The target is an extracellular metalloproteinase from Claviceps, possibly a single domain of it: MPSADALQPPLTSIESDICKSYGGWTNFIISMRLRPDNSDDVEKGRVIIAAFAAEMEKDLEQEQKQKLQNNR

The starting binder is an antibody Fv: VH: EVKLVESGGGLVKPGGSLKLSCAASGFRFRFFFMSWVRQTADKRLEWVASIFFVILELYSGSVKGRFTISRDIARNILYLQMSSLRSEDTAMYYCARNPGFNPDDPYWGQGTLVTVSA VL: DVVVTQTPLSLPVSLGDQASISCRSSQSFLEDFGFMTQEWYLQKPGQSPKLLIYKISNRMSGVPDRFSGSGSGTDFTLKISRVEAEDLGVYYCFQENYRQDTFGGGTKLEIK

Co-folded model of the target and the binder:
């Protein structure tokens, strides 16, 4: 098999955490039914992981607001 | 609770068209693989189509070019637009949420019957 | 296209018997692009199919340990060590290929 992460794009910290939860970039891409050795599919993967990261950031922001309200 | 409710089935003549709907609730529809699976009278199961996010649509060879999977994320509705219908498309059509690598259990609706007959 | 052949089509048993169901794929599980999913479903009368085994051998929560899945390459097996009345129904193997999902033809587990 080719190197599992040879085409991994640069990831933000949150995106990297998401990627790790799938067992790495190649596993993430395969989980999305995309080809890890295809540049168009890798770009689709970047779009998906960015969307996941954006949703995680919203959830984190909501948790912080809830904690501040509860502590007051 | 997760709930999937299919509708839109019915009797249609060969060459006709029909649009199925699946109303989903109890989970965030946007980030799951959603599929249509059909079951014929002889109890065989056949995967029909899957959709994920805004960028991935997959079709079985038997329906490619005739069926279109789509969704309305805001309303949590999955669609299957069927055209050029044939007698072999007669089946119970299920809406399904696939497990993939996600931890959530798969879930299937109760189905909607499509009958293609002269 | 991937073809998945499931045998037997009908499996009559007595309660307490062992049962074995085979699933053979026309394409190896180890694709050029990495991992594929192989699963087993049970459909009881009047119900939608339910997942029993995922990733070849992992039981879903609540599935008794008398169910076991195994296999590799093109050949996969579901075994039930002691069949109970609640196990009756139609079993399907399922293979997720790269961009294609395929069900086996089904095996009806029924009382002799």
């Amino acid at each position: 098999m080719p190197s599992a992460d040879a085409l991994q794009p640069p990831l933000t910290s949150i995106e990297s955490d998401i990627c790790k939860s799938y067992g790495g970039w190649t596993n993430f891409i395969i989980s999305m039914r995309l080809r890890p050795d295809n540049s168009d599919d890798v770009e689709k993967g970047r779009v998906i992981i960015a969307a996941f990261a954006a949703e995680m950031e919203k959830d984190l922001e909501q948790e912080q607001k809830q904690k501040l309200q509860n502590n007051r | 609770e997760v709930k999937l409710v299919e509708s839109g089935g019915g009797l249609v003549k060969p060459g006709g068209s029909l649009k199925l709907s699946c109303a989903a609730s109890g989970f965030r529809f946007r980030f799951f693989f959603m599929s249509w699976v059909r079951q014929t009278a002889d109890k065989r199961l056949e995967w029909v189509a899957s959709i994920f996010f805004v960028i991935l649509e997959l079709y079985s060879g038997s329906v490619k070019g005739r069926f279109t999977i789509s969704r309305d994320i805001a309303r949590n509705i999955l669609y299957l637009q069927m055209s050029s219908l044939r007698s072999e498309d007669t089946a119970m059509y299920y809406c399904a949420r696939n497990p993939g690598f996600n931890p959530d259990d798969p879930y299937w609706g109760q189905g909607t019957l499509v009958t293609v007959s002269a | 296209d991937v073809v998945v052949t499931q045998t037997p089509l009908s499996l009559p048993v007595s309660l307490g018997d062992q049962a074995s169901i085979s699933c053979r794929s026309s394409q190896s599980f180890l694709e050029d692009f990495g991992f594929m999913t192989q699963e087993w479903y049970l459909q009881k009368p009047g119900q939608s199919p339910k997942l029993l085994i995922y990733k070849i051998s992992n039981r879903m929560s609540g599935v008794p340990d008398r169910f076991s899945g195994s296999g590799s390459g093109t050949d996969f097996t579901l075994k039930i060590s002691r069949v109970e009345a609640e196990d009756l129904g139609v079993y399907y193997c399922f293979q997720e290929n790269y961009r294609q999902d395929t069900f086996g033809g089904g095996t009806k587990l029924e009382i002799k």

The site comprises helical residues between Tyr22 and Glu63, including hydrophobic Met32, Ile48 and Phe52 and acidic Glu55 and Asp59, together with the Arg33–Leu34–Arg35 loop. Heavy- and light-chain residues carry H: and L:, target residues have no prefix, and numbering is sequential along each chain. All structures and binding effects are computed, not measured, and may be mistaken.

The starting design, which has no reliable placement on the target, is the initial parent sequence.

## Variant 1

For H:F31Y, H:F33W and H:P103N together, predicted binding is higher. A defined pose appears: in CDR-H1, H:Tyr31 rests against Phe52, Met56 and Asp59 and hydrogen-bonds to Asp59, while H:Trp33 lies against Met32 and Arg33. H:Asn103 makes no lasting contact. Tyrosine plausibly suits a boundary between hydrophobic and acidic surface, though the credit cannot be divided. This becomes the parent sequence.

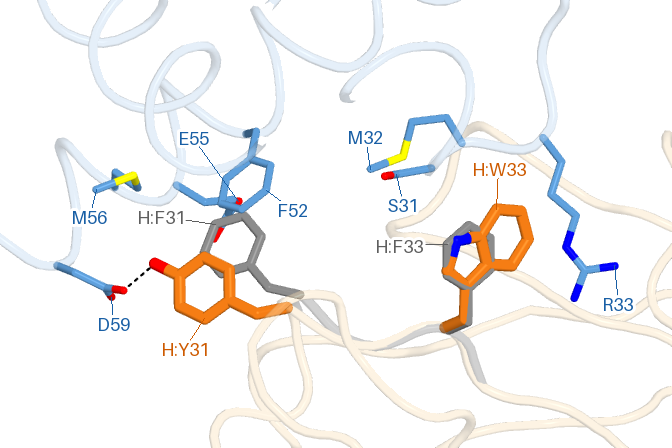
H:F31Y and H:F33W near Met32, Arg33, Phe52 and Asp59, with the old binder overlaid on the new pose; old side chains are gray, new ones orange and target residues blue. The close-ups each come from a single predicted structure, whose polar contacts are dashed; some don't hold up in repeat predictions, and the text doesn't count them.

## Variant 2

Bearing H:F52Y, L:D32Y and L:Y98L, the binder is predicted to bind less strongly. In the parent sequence, H:Phe52 nestles against Met32, Ile48 and Phe52, L:Tyr98 lines the Arg33–Arg35 loop and hydrogen-bonds to Asp41, and L:Asp32 has no stable partner. The variant has no dependable pose, perhaps because two contact points change together, and is dropped.

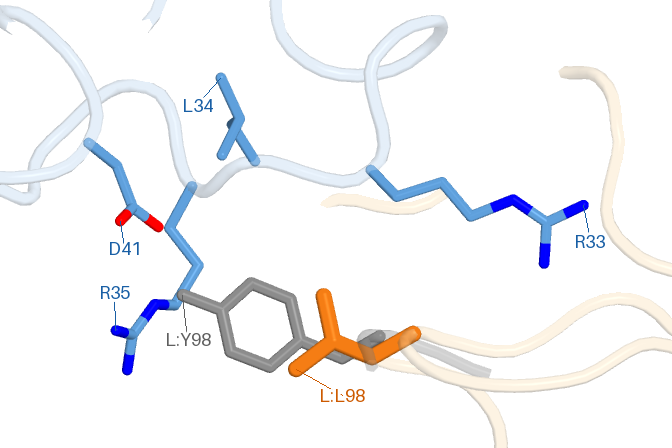
L:Y98L beside Arg33, Leu34, Arg35 and Asp41.

## Variant 3

Once H:L58G, L:F35Y and L:N97S are introduced, the modelled binder holds the target more loosely. Previously H:Leu58 leaned on Arg33, L:Phe35 met Ile30 and L:Asn97 grazed Arg33; now the placement is uncertain. Glycine leaves no side chain to support Arg33, one possible cause. The parent sequence stays.

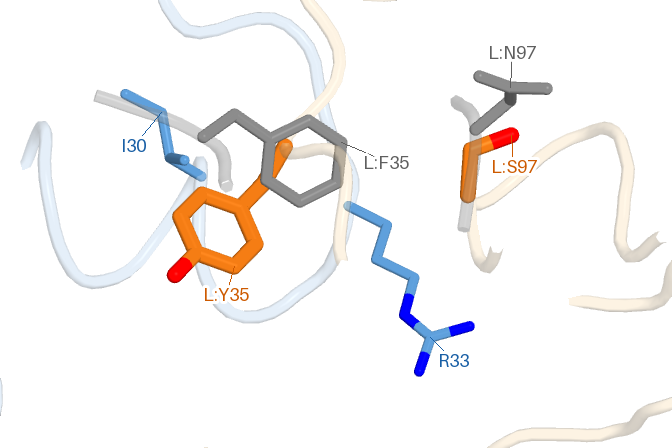
L:F35Y and L:N97S with Ile30 and Arg33.

## Variant 4

The binder bearing H:F52L, H:L56Y and H:F101Y is predicted to stick about as well as the parent sequence. H:Leu52 keeps Met32 but gives up Ile48 and Phe52. H:Tyr56 adds Leu34, Lys44 and a hydrogen bond to the Met32 backbone, while H:Tyr101 extends from Tyr22 to Ser21 and Gly23. Gains and losses may cancel, and nothing is carried forward.

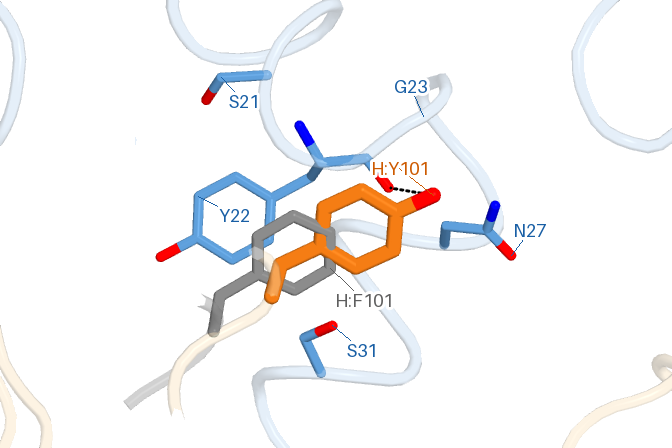
H:F101Y near Ser21, Tyr22 and Gly23.

## Variant 5

For H:R30Q, L:E96V and L:Y98V, computed binding is roughly steady. H:Gln30 trades salt bridges with Glu55 and Asp59 for a hydrogen bond to Glu55. L:Val96 forfeits a salt bridge to Arg33, and L:Val98 retains only Arg33 of the tyrosine's partners. L:Phe33 picks up Pro2, but the contacts hardly explain why these losses are tolerated. The parent sequence is unchanged.

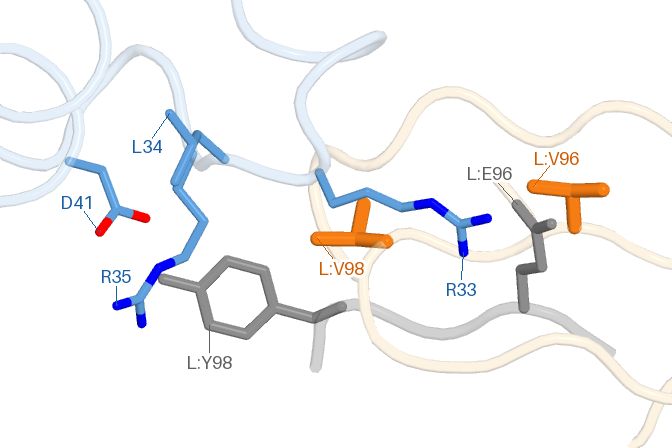
L:Y98V and L:E96V with the Arg33–Arg35 loop and Asp41.

## Variant 6

Bearing the H:F53L substitution, the binder is expected to bind more strongly. This CDR-H2 position keeps Ala51 and Phe52 but releases Glu55, whose backbone now accepts a hydrogen bond from H:Arg30. L:Tyr98 also settles against Asp41. The lone substitution earns the credit: leucine may fit the hydrophobic patch without crowding its acidic neighbour. It is carried forward.

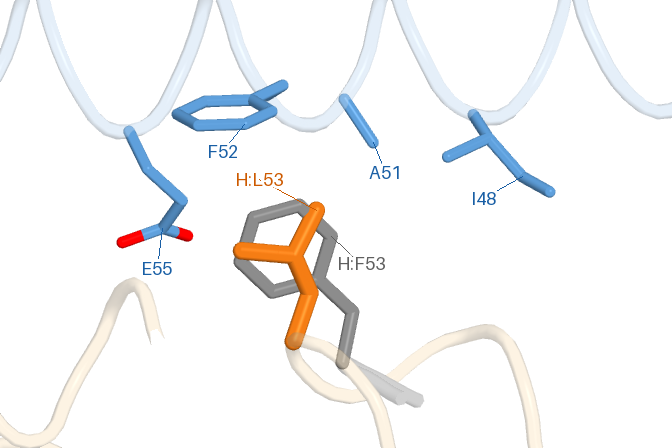
H:F53L beside Ile48, Ala51, Phe52 and Glu55.

## Variant 7

With H:F101M, L:N97S and L:D101W in place, predicted binding is looser. H:Met101 only brushes Tyr22 and Asn27, where the ring sat firmly, and L:Ser97 drifts from Arg33. L:Trp101 touches Arg33 but cannot replace aspartate's salt bridge, and L:Tyr98 loses Asp41. These losses apparently outweigh a new H:Arg28–Glu63 salt bridge. The variant is set aside.

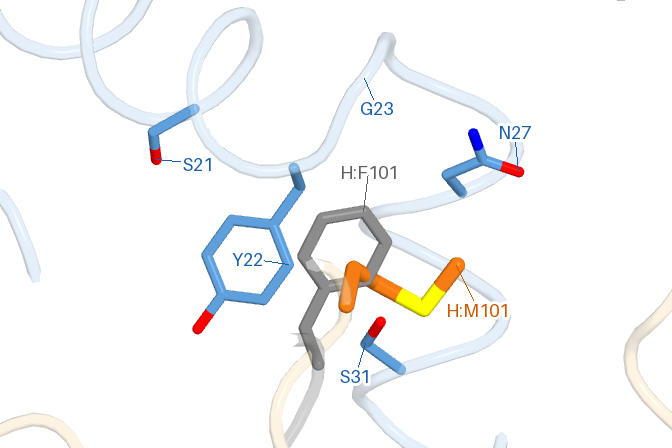
H:F101M near Tyr22, Asn27 and Ser31.

## Variant 8

The binder bearing H:L56N and L:F33D is predicted to stick better than the parent sequence. H:Asn56 keeps Ile48 and replaces leucine's nonpolar contact with Met32 by a hydrogen bond to its backbone. L:Asp33 abandons the phenylalanine's contacts with Ile30, Arg35 and Pro36, while the L:Asn97 backbone gains a hydrogen bond to Arg33 and L:Tyr98 gains one to Arg35. Better polar pairing may explain the improvement. Both substitutions are kept.

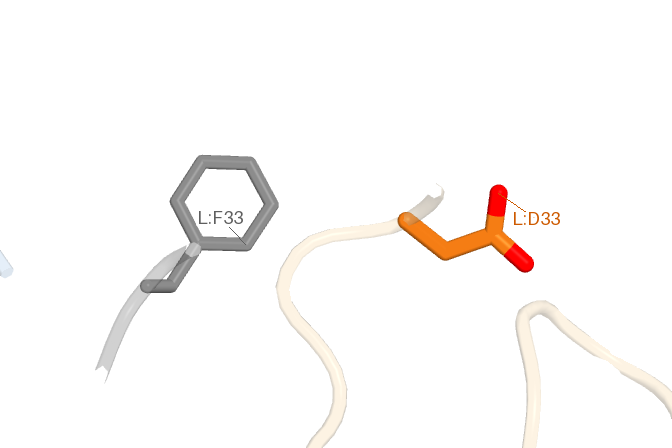
L:F33D, with the old binder overlaid on the new pose and no target residue close enough to draw.

## Variant 9

For H:R30K, H:F52Y and H:L53F, predicted binding is much lower. H:Lys30 preserves both salt bridges, and H:Tyr52 keeps its hydrophobic partners while hydrogen-bonding to Tyr22. However, H:Phe53 exchanges Phe52 for Glu55, reversing an earlier favorable substitution, and the L:Asn97 and L:Gln100 backbones lose their bonds to Arg33. Extra CDR-H2 bulk may unseat the light chain. The parent sequence stands.

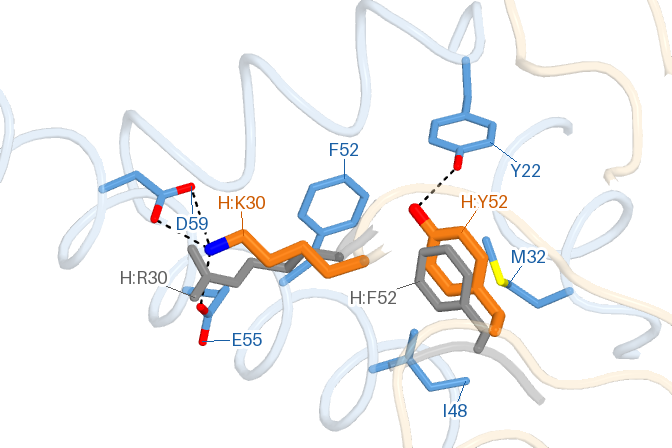
H:F52Y and H:R30K with Tyr22, Met32, Ile48, Phe52, Glu55 and Asp59.

## Variant 10

Bearing H:F52L, L:Y98I and L:R99S, the binder is predicted to bind far less strongly. No convincing pose remains. Isoleucine cannot supply L:Tyr98's hydrogen bonds to Arg35 and Asp41, whereas L:Arg99 had only skimmed Arg33 and Leu34. Each ring was replaced without net cost in variant 4 or 5, so losing both together may be the problem. None is retained.

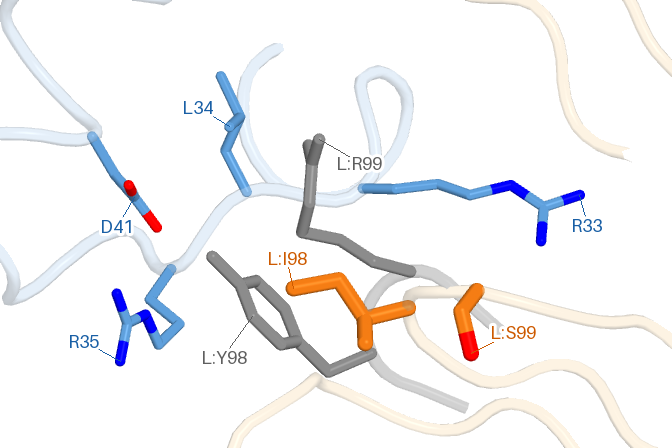
L:Y98I and L:R99S beside the Arg33–Arg35 loop and Asp41.

## Variant 11

Once H:L53E, H:L58V and L:N97K are made, the modelled binder holds on much more loosely. Its placement again becomes uncertain. Glutamate puts a negative charge where leucine met Ala51 and Phe52, near acidic Glu55. The other substitutions alter H:Leu58 and L:Asn97, both partners of Arg33, and lysine could repel that arginine. Any might contribute, and all are discarded.

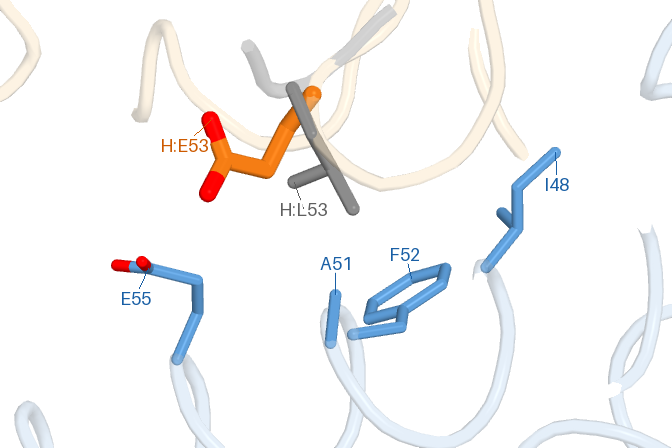
H:L53E near Ala51, Phe52 and Glu55, with the variant overlaid on the earlier pose.

## Variant 12

The binder bearing H:Y31I, H:F52L and L:G34A is expected to stick worse than the parent sequence. H:Ile31 keeps Phe52 but loses Met56 and the Asp59 hydrogen bond, and H:Leu52 retains only Ile48. The pose shifts, and H:Trp33 loses its bond to the Ser31 backbone. New contacts, including L:Ala34 with Ile30 and H:Ile55 with Lys44, seem insufficient compensation. The parent sequence remains.

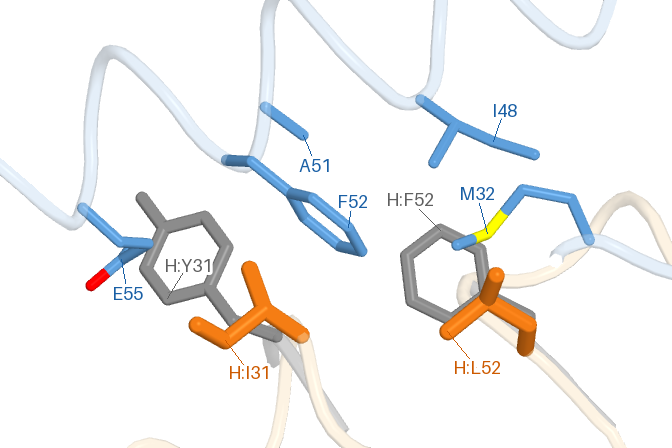
H:Y31I and H:F52L near Met32, Ile48, Phe52 and Glu55, with the old binder overlaid on the new pose.

## Variant 13

For L:F35E, predicted binding is essentially steady. The CDR-L1 phenylalanine lay against Ile30 and Leu34, whereas glutamate scarcely reaches Ile30. This isolated substitution suggests that the ring's contacts contribute little, but it is not adopted.

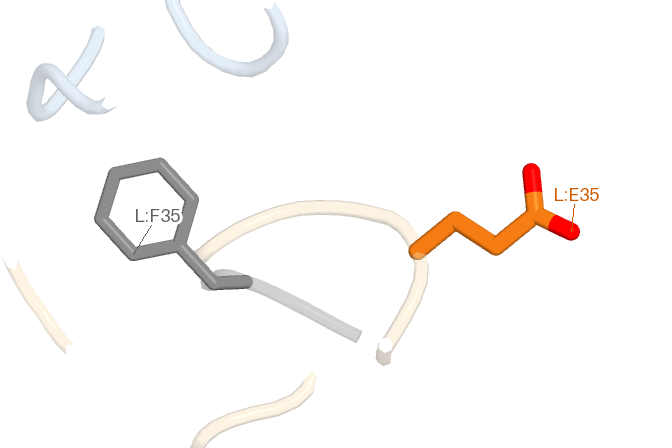
L:F35E, with the old binder overlaid on the new pose and no target residue near enough to show.

## Variant 14

Bearing H:R28N, H:L58Q and H:F101T, the binder is computed to bind far less strongly. H:Asn28 loses arginine's salt bridge to Asp59. H:Gln58 and H:Thr101 still meet Arg33 and Tyr22 respectively, but the L:Asn97 and L:Gln100 backbone bonds to Arg33 vanish, and L:Arg99 approaches the like-charged Arg35. As in variant 9, a weakened grip on this loop may matter. The variant is dropped.

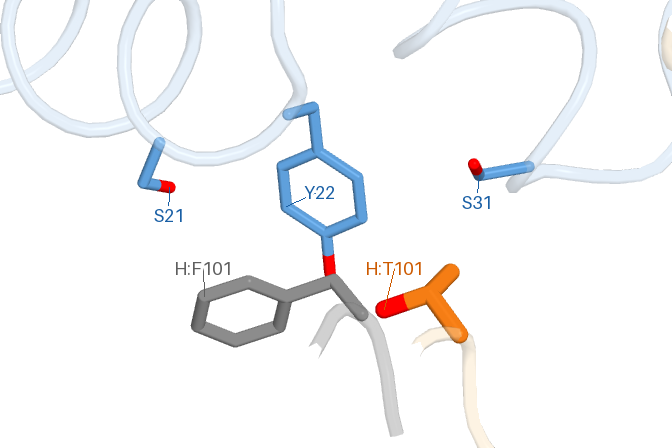
H:F101T with Ser21, Tyr22 and Ser31.

## Variant 15

Once H:F29Y, H:V54D and L:D32S are introduced, the binder is predicted to bind more tightly. None of these positions contacts the target consistently, before or after, and H:Arg30 and H:Ile55 lose their packing with Asp59 and Val47 respectively. The contacts do not explain the gain. All three are carried forward.

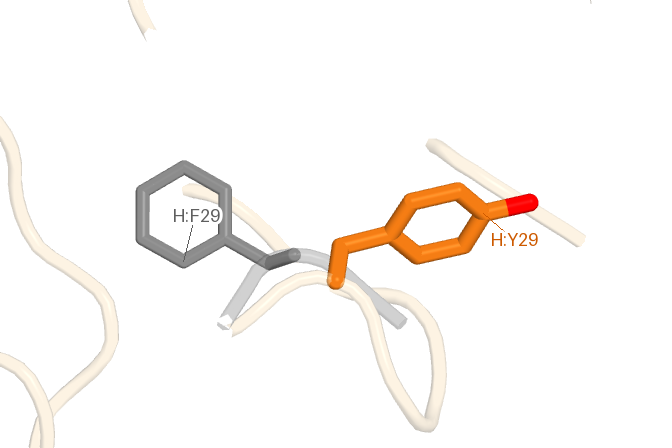
H:F29Y, with no target residue within drawing range.

## The resulting design

The best design overall is variant 15: VH: EVKLVESGGGLVKPGGSLKLSCAASGFRYRYFWMSWVRQTADKRLEWVASIFLDINELYSGSVKGRFTISRDIARNILYLQMSSLRSEDTAMYYCARNPGFNNDDPYWGQGTLVTVSA VL: DVVVTQTPLSLPVSLGDQASISCRSSQSFLESDGFMTQEWYLQKPGQSPKLLIYKISNRMSGVPDRFSGSGSGTDFTLKISRVEAEDLGVYYCFQENYRQDTFGGGTKLEIK

It combines the substitutions of variants 1, 6, 8 and 15. Its predicted binding is far better than the start's, although confidence in the interface is only moderate.

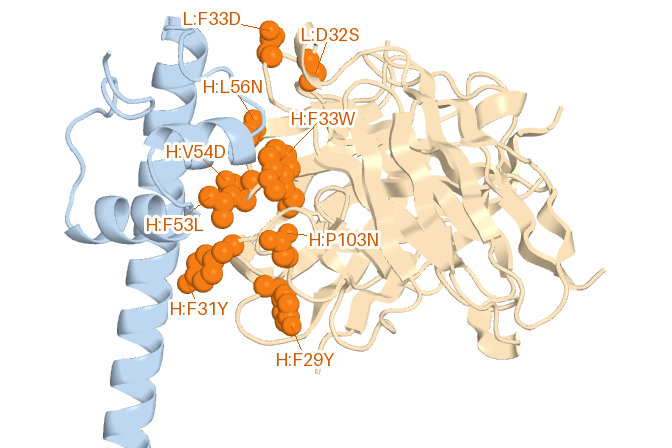
The whole final complex, with the target pale blue, the binder pale orange and side chains that differ from the start as orange spheres.

## What this target favors

On the hydrophobic helical face, the predictions favor phenylalanine at H:52 against Met32, Ile48 and Phe52, and leucine at H:53 against Ala51 and Phe52. Around them, the best model uses H:Trp33 and H:Asn56 to combine packing with hydrogen bonds to the target backbone, and H:Phe101 to meet Tyr22. At the acidic end, H:Tyr31 donates a hydrogen bond to Asp59 and H:Arg28 pairs with Glu63.

Arg33 is the other focus. It forms salt bridges with L:Glu96 and L:Asp101, bonds to the L:Asn97 and L:Gln100 backbones, and rests against H:Leu58, while L:Tyr98 reaches Arg35 and Asp41. Not every contact appears essential: L:Glu96 and L:Tyr98 can be replaced in one combination, and L:Phe35 on its own.

The predictions argue against phenylalanine at H:53. More tentatively, because these substitutions came in groups, they disfavor negative charge there, tyrosine at H:52, non-aromatic residues at H:101, replacing H:Leu58 or L:Asn97, and giving up the H:Phe52 ring together with H:Tyr31 or L:Tyr98.